The binder covers a patch of the target where one face of a helix lies beside a strand and the loop that follows it. The target is a diguanylate cyclase from Hafnia alvei, possibly just one domain of it, and the binder is a 125-residue nanobody.

Target sequence: MIALDCDKLKTINDTLGHHMGDKAITLLGDAIQTSIRKSDYGIRLGGDEFCIILIDCDVERAFITIDLIKQKLKVIDTDAIVNFSYGCYQMKSGDTLSDA

Starting nanobody: QVQLVESGGGSVQAGGSLRLSCAASGNYSSLWGMGWFRQGPGKEREGVASIKPIFGRTYYTDSVKGRFTISQDNAKNTIYLQMNSLKPEDTAMYFCAGTSLLGRGLLEPEEYAYWGRGTQVTVSS

Predicted structure:
Amino acid sequence: MIALDCDKLKTINDTLGHHMGDKAITLLGDAIQTSIRKSDYGIRLGGDEFCIILIDCDVERAFITIDLIKQKLKVIDTDAIVNFSYGCYQMKSGDTLSDA
Amino acid sequence: QVQLVESGGGSVQAGGSLRLSCAASGNYSSLWGMGWFRQGPGKEREGVASIKPIFGRTYYTDSVKGRFTISQDNAKNTIYLQMNSLKPEDTAMYFCAGTSLLGRGLLEPEEYAYWGRGTQVTVSS
């Protein structure tokens, strides 16, 4: 599982307006959606937070997915406003989303 | 959790118009998509129109393009379906639905986790 959030969203909103903050969230969500496989799940948790559930994957594939997201943002984030932080968690048998 | 409540259904003659509303409560900021689905007698539930709430991008099934319009009022956490030029084949139970999934098929019922109870629309010839 990869947890993601948009960096400095409050700064974007305060400096460039809430429209640009909404654009940043949208660009991150779109980059996630187009970077994961059909077997994987991208989920908006709320506000600027997302998670990715990678099916049948190890940590190396999680970093490959993150690199794909970064590459997609270079194409679609033409104003270069989107930065994100992430954390990786290997889910075990019996884990729930609340455990992660 | 998101709760969805539809309103605005009813009976109308062919060629008439109706406007459906769907009020969302709960964690609205977790939604990636919202939409309208319908189910006629003996038929499977099908997507009608959907919207991505953050930026207002809309999607329509072919049979309603040019006649139905989905819109939103984010201040009220509400989406609408304006249905014009109604036909008898539009008769169905109409459902509001929501999802947090970053799915590509915004008209696919299996992509949606939150559902309203439905509102009946009946179009007589």
């Amino acid at each position: 599982m990869i947890a993601l959030d948009c960096d400095k969203l409050k700064t974007i909103n305060d400096t460039l307006g809430h429209h640009m903050g909404d654009k940043a969230i949208t660009l991150l969500g779109d980059a996630i959606q187009t970077s994961i496989r059909k077997s994987d799940y991208g989920i908006r948790l709320g506000g600027d937070e997302f998670c990715i559930i990678l099916i049948d994957c190890d940590v190396e594939r999680a970093f490959i997915t993150i690199d794909l997201i970064k590459q997609k943002l270079k194409v679609i984030d033409t104003d270069a406003i989107v930065n994100f932080s992430y954390g990786c968690y290997q889910m075990k048998s019996g884990d729930t989303l609340s455990d992660a | 959790q998101v709760q969805l409540v539809e309103s605005g259904g009813g009976s109308v003659q062919a060629g008439g118009s109706l406007r459906l509303s769907c009020a969302a409560s709960g964690n609205y900021s977790s939604l990636w998509g919202m939409g309208w689905f319908r189910q006629g007698p003996g038929k499977e539930r099908e997507g009608v129109a959907s919207i991505k709430p953050i930026f207002g991008r809309t999607y329509y099934t072919d049979s309603v393009k040019g006649r139905f319009t989905i819109s939103q009022d984010n201040a009220k956490n509400t989406i609408y379906l304006q249905m014009n030029s109604l036909k008898p084949e539009d008769t169905a139970m109409y459902f509001c639905a929501g999802t947090s999934l970053l799915g590509r098929g915004l008209l696919e019922p299996e992509e949606y986790a939150y559902w309203g109870r439905g509102t009946q629309v009946t179009v007589s010839s």

Numbering is sequential along each chain, with no antibody scheme applied. The helix presents D22, I25, T26, G29, D30, I32, Q33 and T34. Beside it run Y41 through G46 and the loop residue G47, with F50 on another strand. All structures and binding effects here are model predictions, not experimental findings. Each design is built on the baseline, the best sequence so far, and compared with it.

## Design 1: N27V+L31V+L102N

The predicted effect of N27V+L31V+L102N on binding is strongly negative. The variant has no reliable pose, so only the old contacts can guide us. In CDR1, N27 grazes target L45 and the backbone of L31 hydrogen-bonds to target R44. In CDR3, L102 nestles among target G29, I32, Q33, G42, I43 and F50 and forms a backbone hydrogen bond with G42. A polar asparagine in that largely hydrophobic pocket is the likeliest culprit, though the three mutations can't be separated.

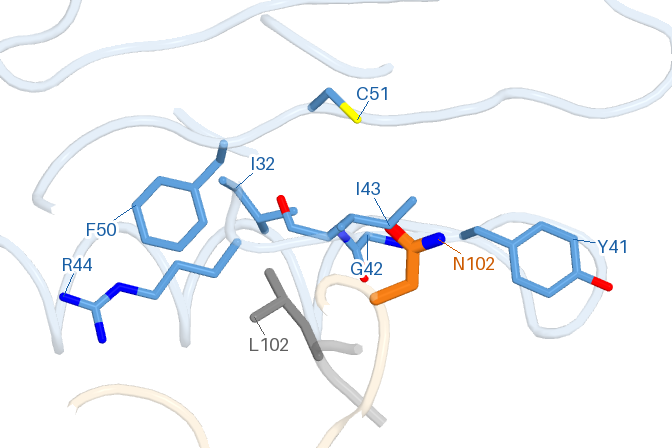
L102N laid onto the earlier design's pose near target I32, G42, I43 and F50, with the old side chain gray, the new one orange and target residues blue. Only one of the repeated predictions is pictured each time, with dashes for its possible hydrogen bonds; the description keeps to bonds found in a majority of the models.

## Design 2: L102F

Once L102F is introduced, the nanobody is predicted to become a much weaker binder. This single change is enough to leave the model unable to place it confidently. Phenylalanine is hydrophobic too, so the pocket between helix and strand probably selects for shape, and a rigid ring may not fit where a branched leucine does.

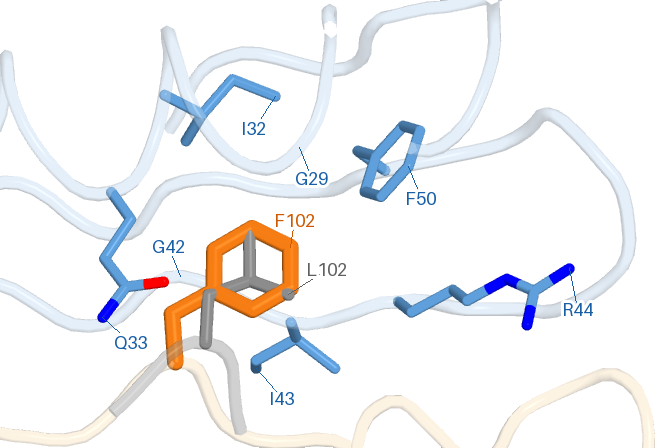
L102F with target G29, I32, Q33, G42, I43 and F50.

## Design 3: N27M+L102M+G103T

With N27M+L102M+G103T, binding drops, per the model. Again no dependable pose emerges. Binder N27 and G103 only brush target L45 and Q33, respectively, so suspicion falls on position 102. Methionine is close to leucine in size but unbranched and more flexible, and it may fill the pocket less well.

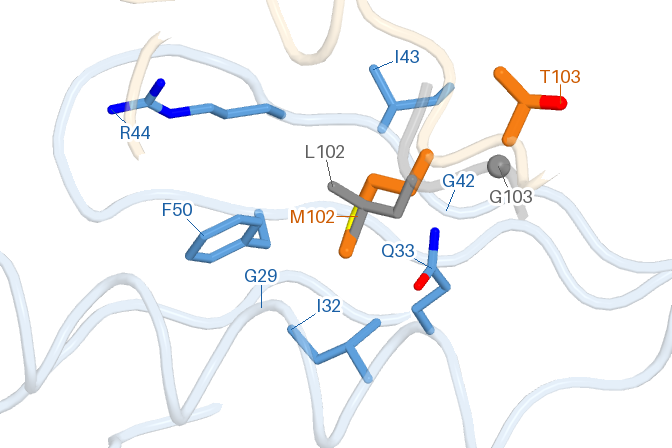
L102M and G103T with target G29, I32, Q33, I43 and F50.

## Design 4: W32N+S100Q+G103H

The W32N+S100Q+G103H variant is predicted to bind far worse, and its placement is uncertain. In the baseline, W32 in CDR1 lies against target T26, G29 and F50, while S100 in CDR3 pairs its backbone with that of target R44. Having no side chain, target G29 leaves room on the helix for a broad ring, and asparagine would cover little of that space. The other two mutations may contribute as well.

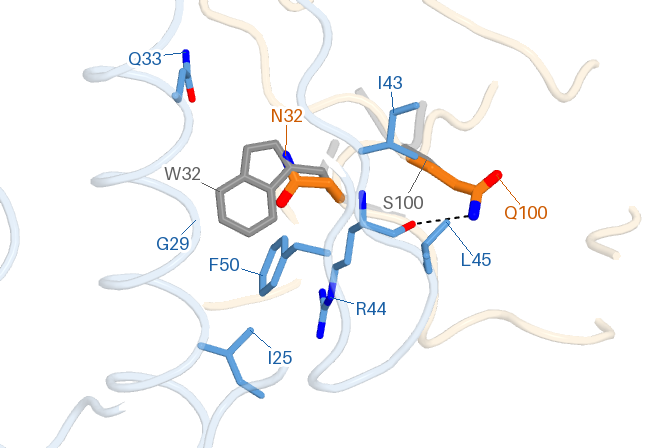
W32N and S100Q with target I25, G29, I43, R44 and F50.

## Design 5: F55D

The binder bearing F55D outperforms the baseline in the prediction, and becomes the new baseline. This CDR2 position rests on target T26 both before and after. Next door, binder I54 trades its contact with target R44 for one with I25. A small polar residue may suit this spot better than a ring, or it may let I54 settle against the helix. Aspartate makes no new salt bridge, so the contacts explain the gain only in part.

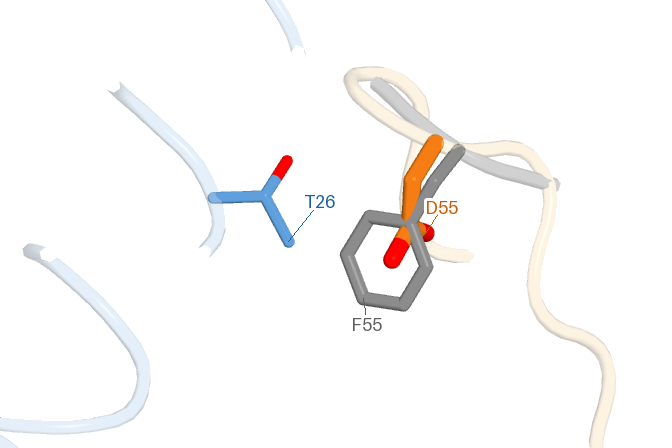
F55D with target T26.

## Design 6: G103I

Predicted affinity with G103I shows no real departure from the baseline, so the glycine stays. Both residues only skim target Q33. The added hydrophobic side chain apparently finds little to bury itself against, even right beside binder L102.

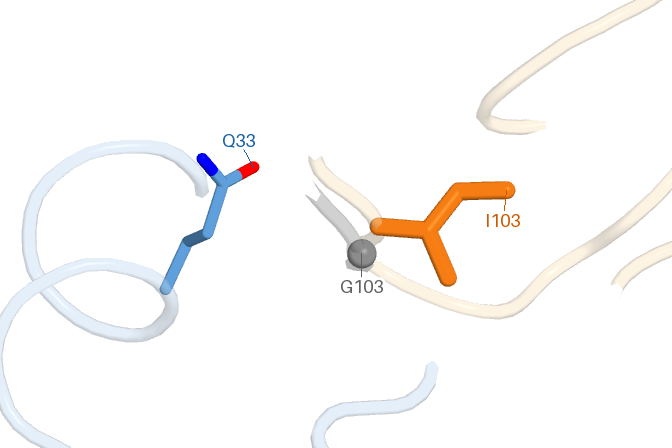
G103I with target Q33.

## Design 7: S30W

The computed effect of S30W on binding is negative. In CDR1, serine lightly touches target R44, L45 and G46, whereas tryptophan presses on R44, G46 and G47. Binder W32 also reaches target R44, and binder R104 gains a hydrogen bond to the backbone of target I36.

However, binder S29 and L31 both lose their backbone hydrogen bonds to target R44, and S29 loses another to G47. The ring seems to displace CDR1, and the extra packing doesn't repay the lost bonds.

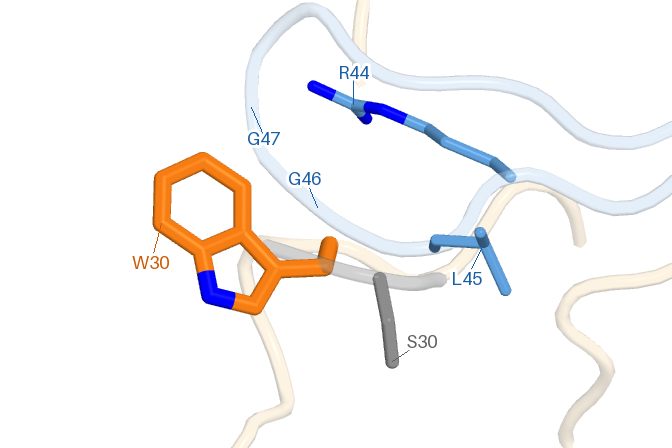
S30W with target R44, L45, G46 and G47.

## Design 8: S30V+D55W+G103S

Once S30V+D55W+G103S goes in, the nanobody is expected to bind much more weakly. Yet V30 packs against target L45, and W55 touches target K23 and T26 and hydrogen-bonds to T26. S103 stays marginal at target Q33, and binder S29 loses its backbone bond to target G47. The contacts don't account for so large a drop, though it agrees with design 5 in suggesting that an aromatic suits position 55 less well than aspartate.

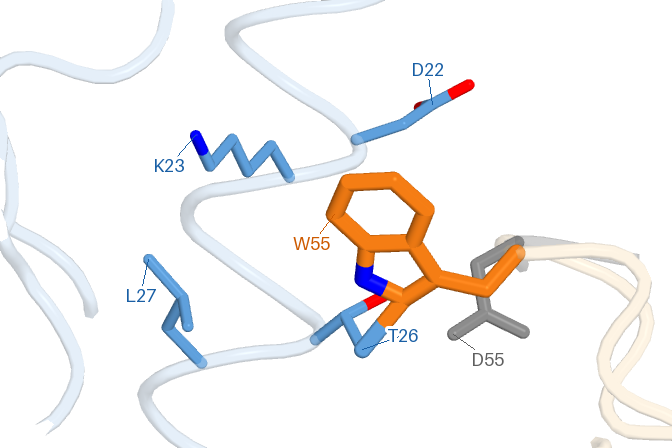
D55W with target D22, K23, T26 and L27.

## Design 9: G103N

With G103N, modelled binding holds steady and the baseline stands. The backbone at 103 now hydrogen-bonds to target Q33, where glycine made only a glancing contact. A bond at the rim of an interface often just replaces one to water, which may be why it adds nothing noticeable.

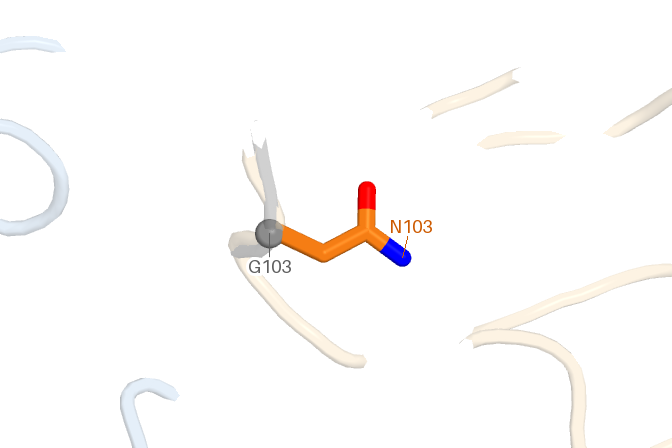
G103N, with no target residue close enough to be drawn.

## Design 10: I54L

The I54L variant brings no predicted gain or loss, and isn't carried forward. Leucine keeps isoleucine's contacts with target D22 and I25 and adds R44, while the backbone of binder G103 picks up a hydrogen bond to target Q33. The two isomers seem to cover this part of the helix equally well.

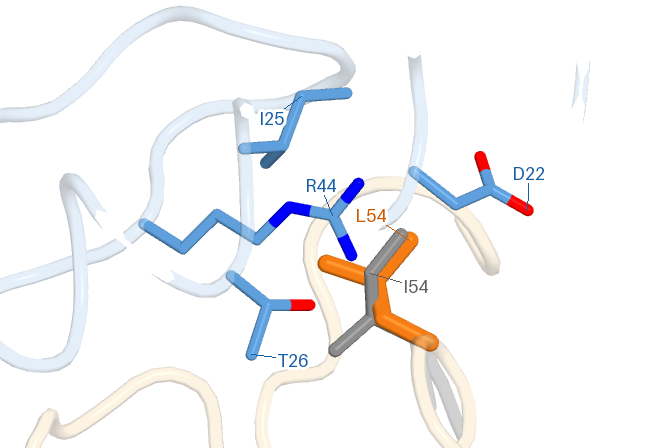
I54L with target D22, I25, T26 and R44.

## Design 11: K52R+G103I+L106Y

The binder bearing K52R+G103I+L106Y is computed to beat the baseline, and all three mutations carry forward. In CDR2, R52 keeps lysine's salt bridge to target D30, while binder R57 loses its own bridge to that residue. I103 hardly reaches target Q33, and neither leucine nor tyrosine at 106 in CDR3 makes a lasting target contact. Binder L102 regains its packing against target Q33.

Arginine can engage a carboxylate through two hydrogen bonds, so K52R is a plausible source of the gain, especially as G103I was neutral alone. An indirect effect of Y106 on the loop is also possible, and nothing isolates either.

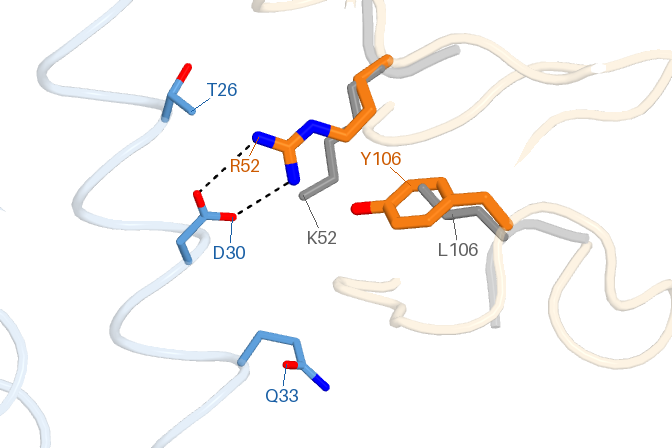
K52R and L106Y with target T26, D30 and Q33.

## Design 12: I54L

On the updated baseline, I54L again leaves predicted affinity about where it was. Leucine adds target R44 to the contacts with D22 and I25, while binder S30 loses its packing on target L45. Isoleucine stays, but the tolerance now holds in two backgrounds.

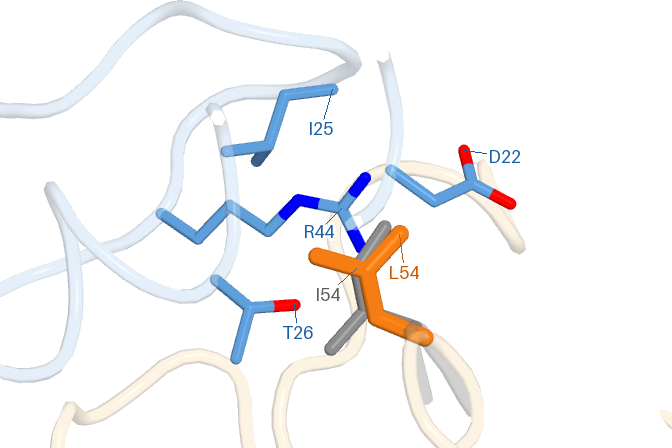
I54L on the updated baseline, with target D22, I25, T26 and R44.

## Design 13: W32V+I54V+I103H

The modelled effect of W32V+I54V+I103H on binding is sharply negative. V32 touches target R44 but gives up tryptophan's contacts with T26, G29 and F50. V54 still meets target D22 and I25, and the backbone of H103 hydrogen-bonds to target Q33. Three more binder contacts disappear: the backbone bonds from S29 to target G47 and from L31 to target R44, and L102's packing on target Q33. Losing the tryptophan looks like the main cost, with hydrophobicity alone a poor substitute for its size.

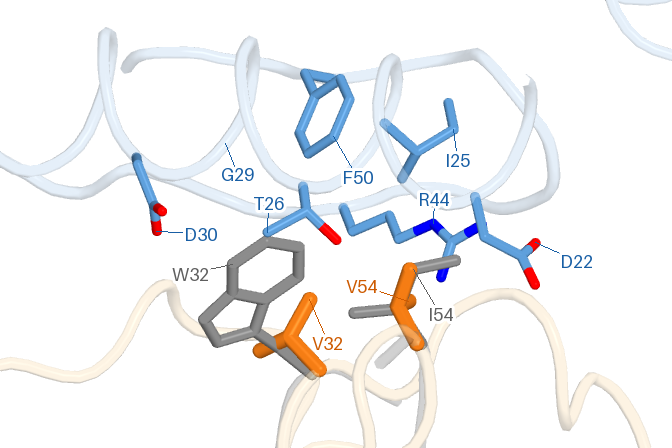
I54V and W32V with target D22, I25, T26, G29, R44 and F50.

## Design 14: W32Q

Once W32Q is introduced, the nanobody becomes a far weaker binder in the model. No convincing pose remains. This isolates position 32: glutamine presumably can't replace the flat ring over target T26, G29 and F50, which supports the reading of designs 4 and 13.

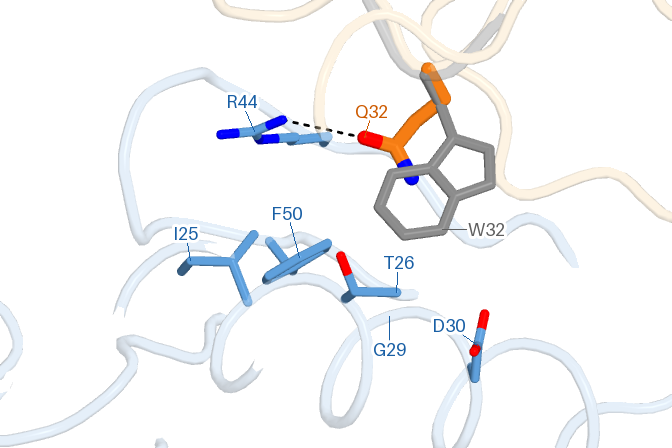
W32Q with target I25, T26, G29 and F50.

## Design 15: L31S+D55G+S100Y

With L31S+D55G+S100Y, predicted binding falls steeply. The model can't settle on a pose, so the cause stays open. Glycine removes the side chain that met target T26. Binder L31 and S100 both bond to target R44 through their backbones, but side chains can still govern where those backbones sit. Serine may support CDR1 poorly, and tyrosine may crowd the target strand.

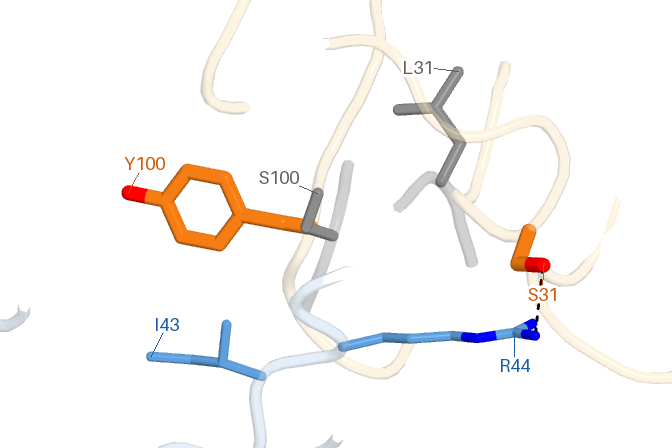
S100Y and L31S with target I43 and R44.

## Design 16: R52K+D55F+R57S

The R52K+D55F+R57S variant is expected to bind much worse. K52 still forms the salt bridge with target D30, F55 still meets target T26, and position 57 in CDR2 has no stable target contact either way. Binder S30 loses its packing on target L45, but the contacts otherwise explain little. The design does reverse F55D and K52R, and removes an arginine that once bridged to target D30, so several costs may add up.

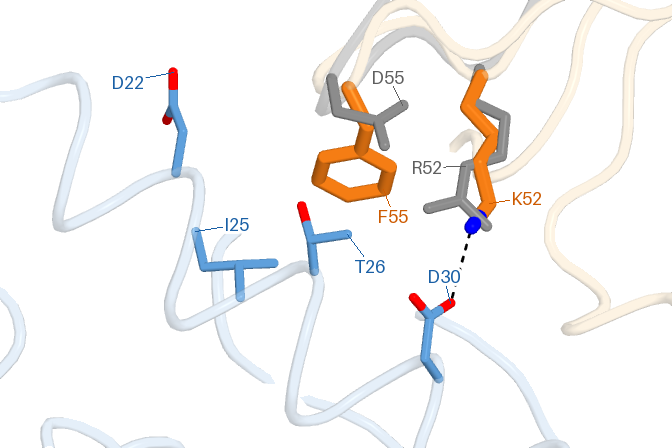
D55F and R52K with target D22, I25, T26 and D30.

## Design 17: S100I

The binder bearing S100I underperforms the baseline in the prediction. Isoleucine keeps the backbone bond with target R44 and adds packing on target I43. Binder W32 gains a contact with target R44, while binder S29 loses its backbone bond to target G47. A bulkier residue against the strand may shift the neighbouring loops unfavourably.

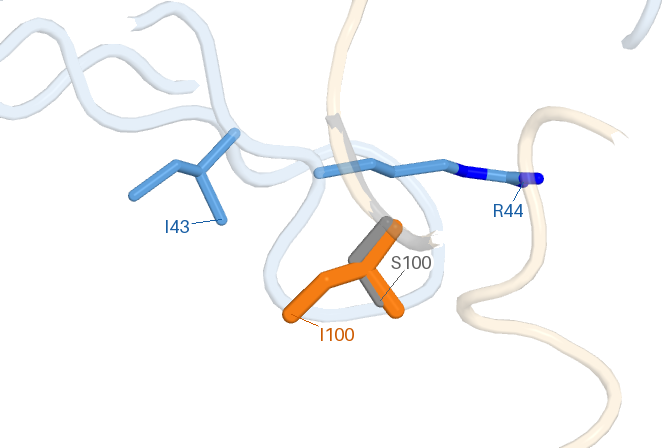
S100I with target I43 and R44.

## Design 18: S30P+I54L+S100T

Predicted affinity with S30P+I54L+S100T stays level with the baseline, which is retained. P30 extends serine's contact with target L45 to R44 and G46, L54 again adds target R44, and T100 preserves the backbone pairing with it. Binder K76, in the framework, gains a salt bridge to target D22. In exchange, binder N27 loses a hydrogen bond to the backbone of target L45, and binder S29 loses its backbone bond to target G47. Gains and losses may cancel, so losing the G47 bond need not mean a worse prediction.

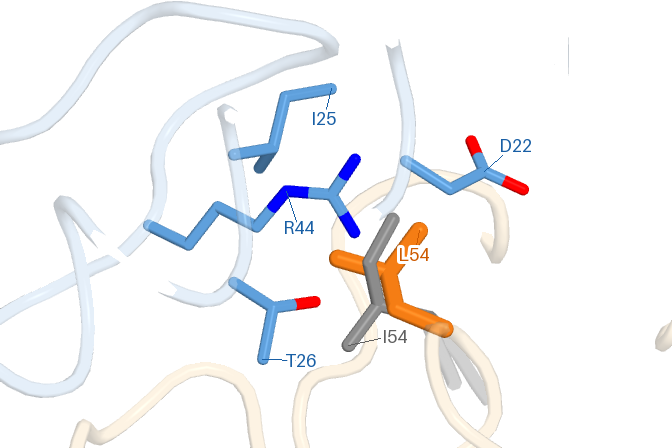
I54L with target D22, I25, T26 and R44.

## The overall best and what this target wants

The best sequence is design 11, which differs from the start by K52R+F55D+G103I+L106Y. It is predicted to bind far better than the starting nanobody, with moderate confidence in the modelled interface.

Final sequence: QVQLVESGGGSVQAGGSLRLSCAASGNYSSLWGMGWFRQGPGKEREGVASIRPIDGRTYYTDSVKGRFTISQDNAKNTIYLQMNSLKPEDTAMYFCAGTSLLIRGYLEPEEYAYWGRGTQVTVSS

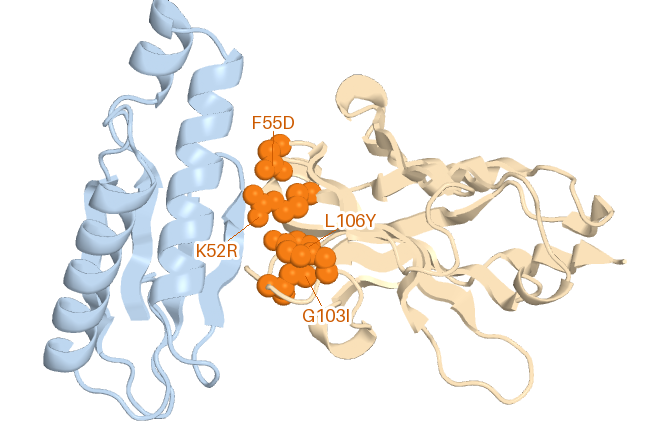
The whole final complex, with the target pale blue, the binder pale orange and side chains that differ from the start as orange spheres.

The predictions favor two hydrophobic anchors on the binder: leucine at 102, in the pocket between helix and strand, and tryptophan at 32, over target T26, G29 and F50. Every design that replaces either fares worse. They also favor keeping the backbone hydrogen bonds from binder S29, L31, S100 and L102 to the target's strand and loop, with compact residues at binder positions 30 and 100.

Along the helix, the favored binder has aspartate at 55 beside target T26, isoleucine or leucine at 54 against target D22 and I25, and a positive residue at 52 facing target D30, possibly best as arginine. Binder position 103 tolerates glycine, isoleucine or asparagine, and the role of Y106 is unresolved. Avoid aromatics at 55 and 102, smaller residues at 32, and bulk at 30 or 100, even when a substitution appears to add contacts.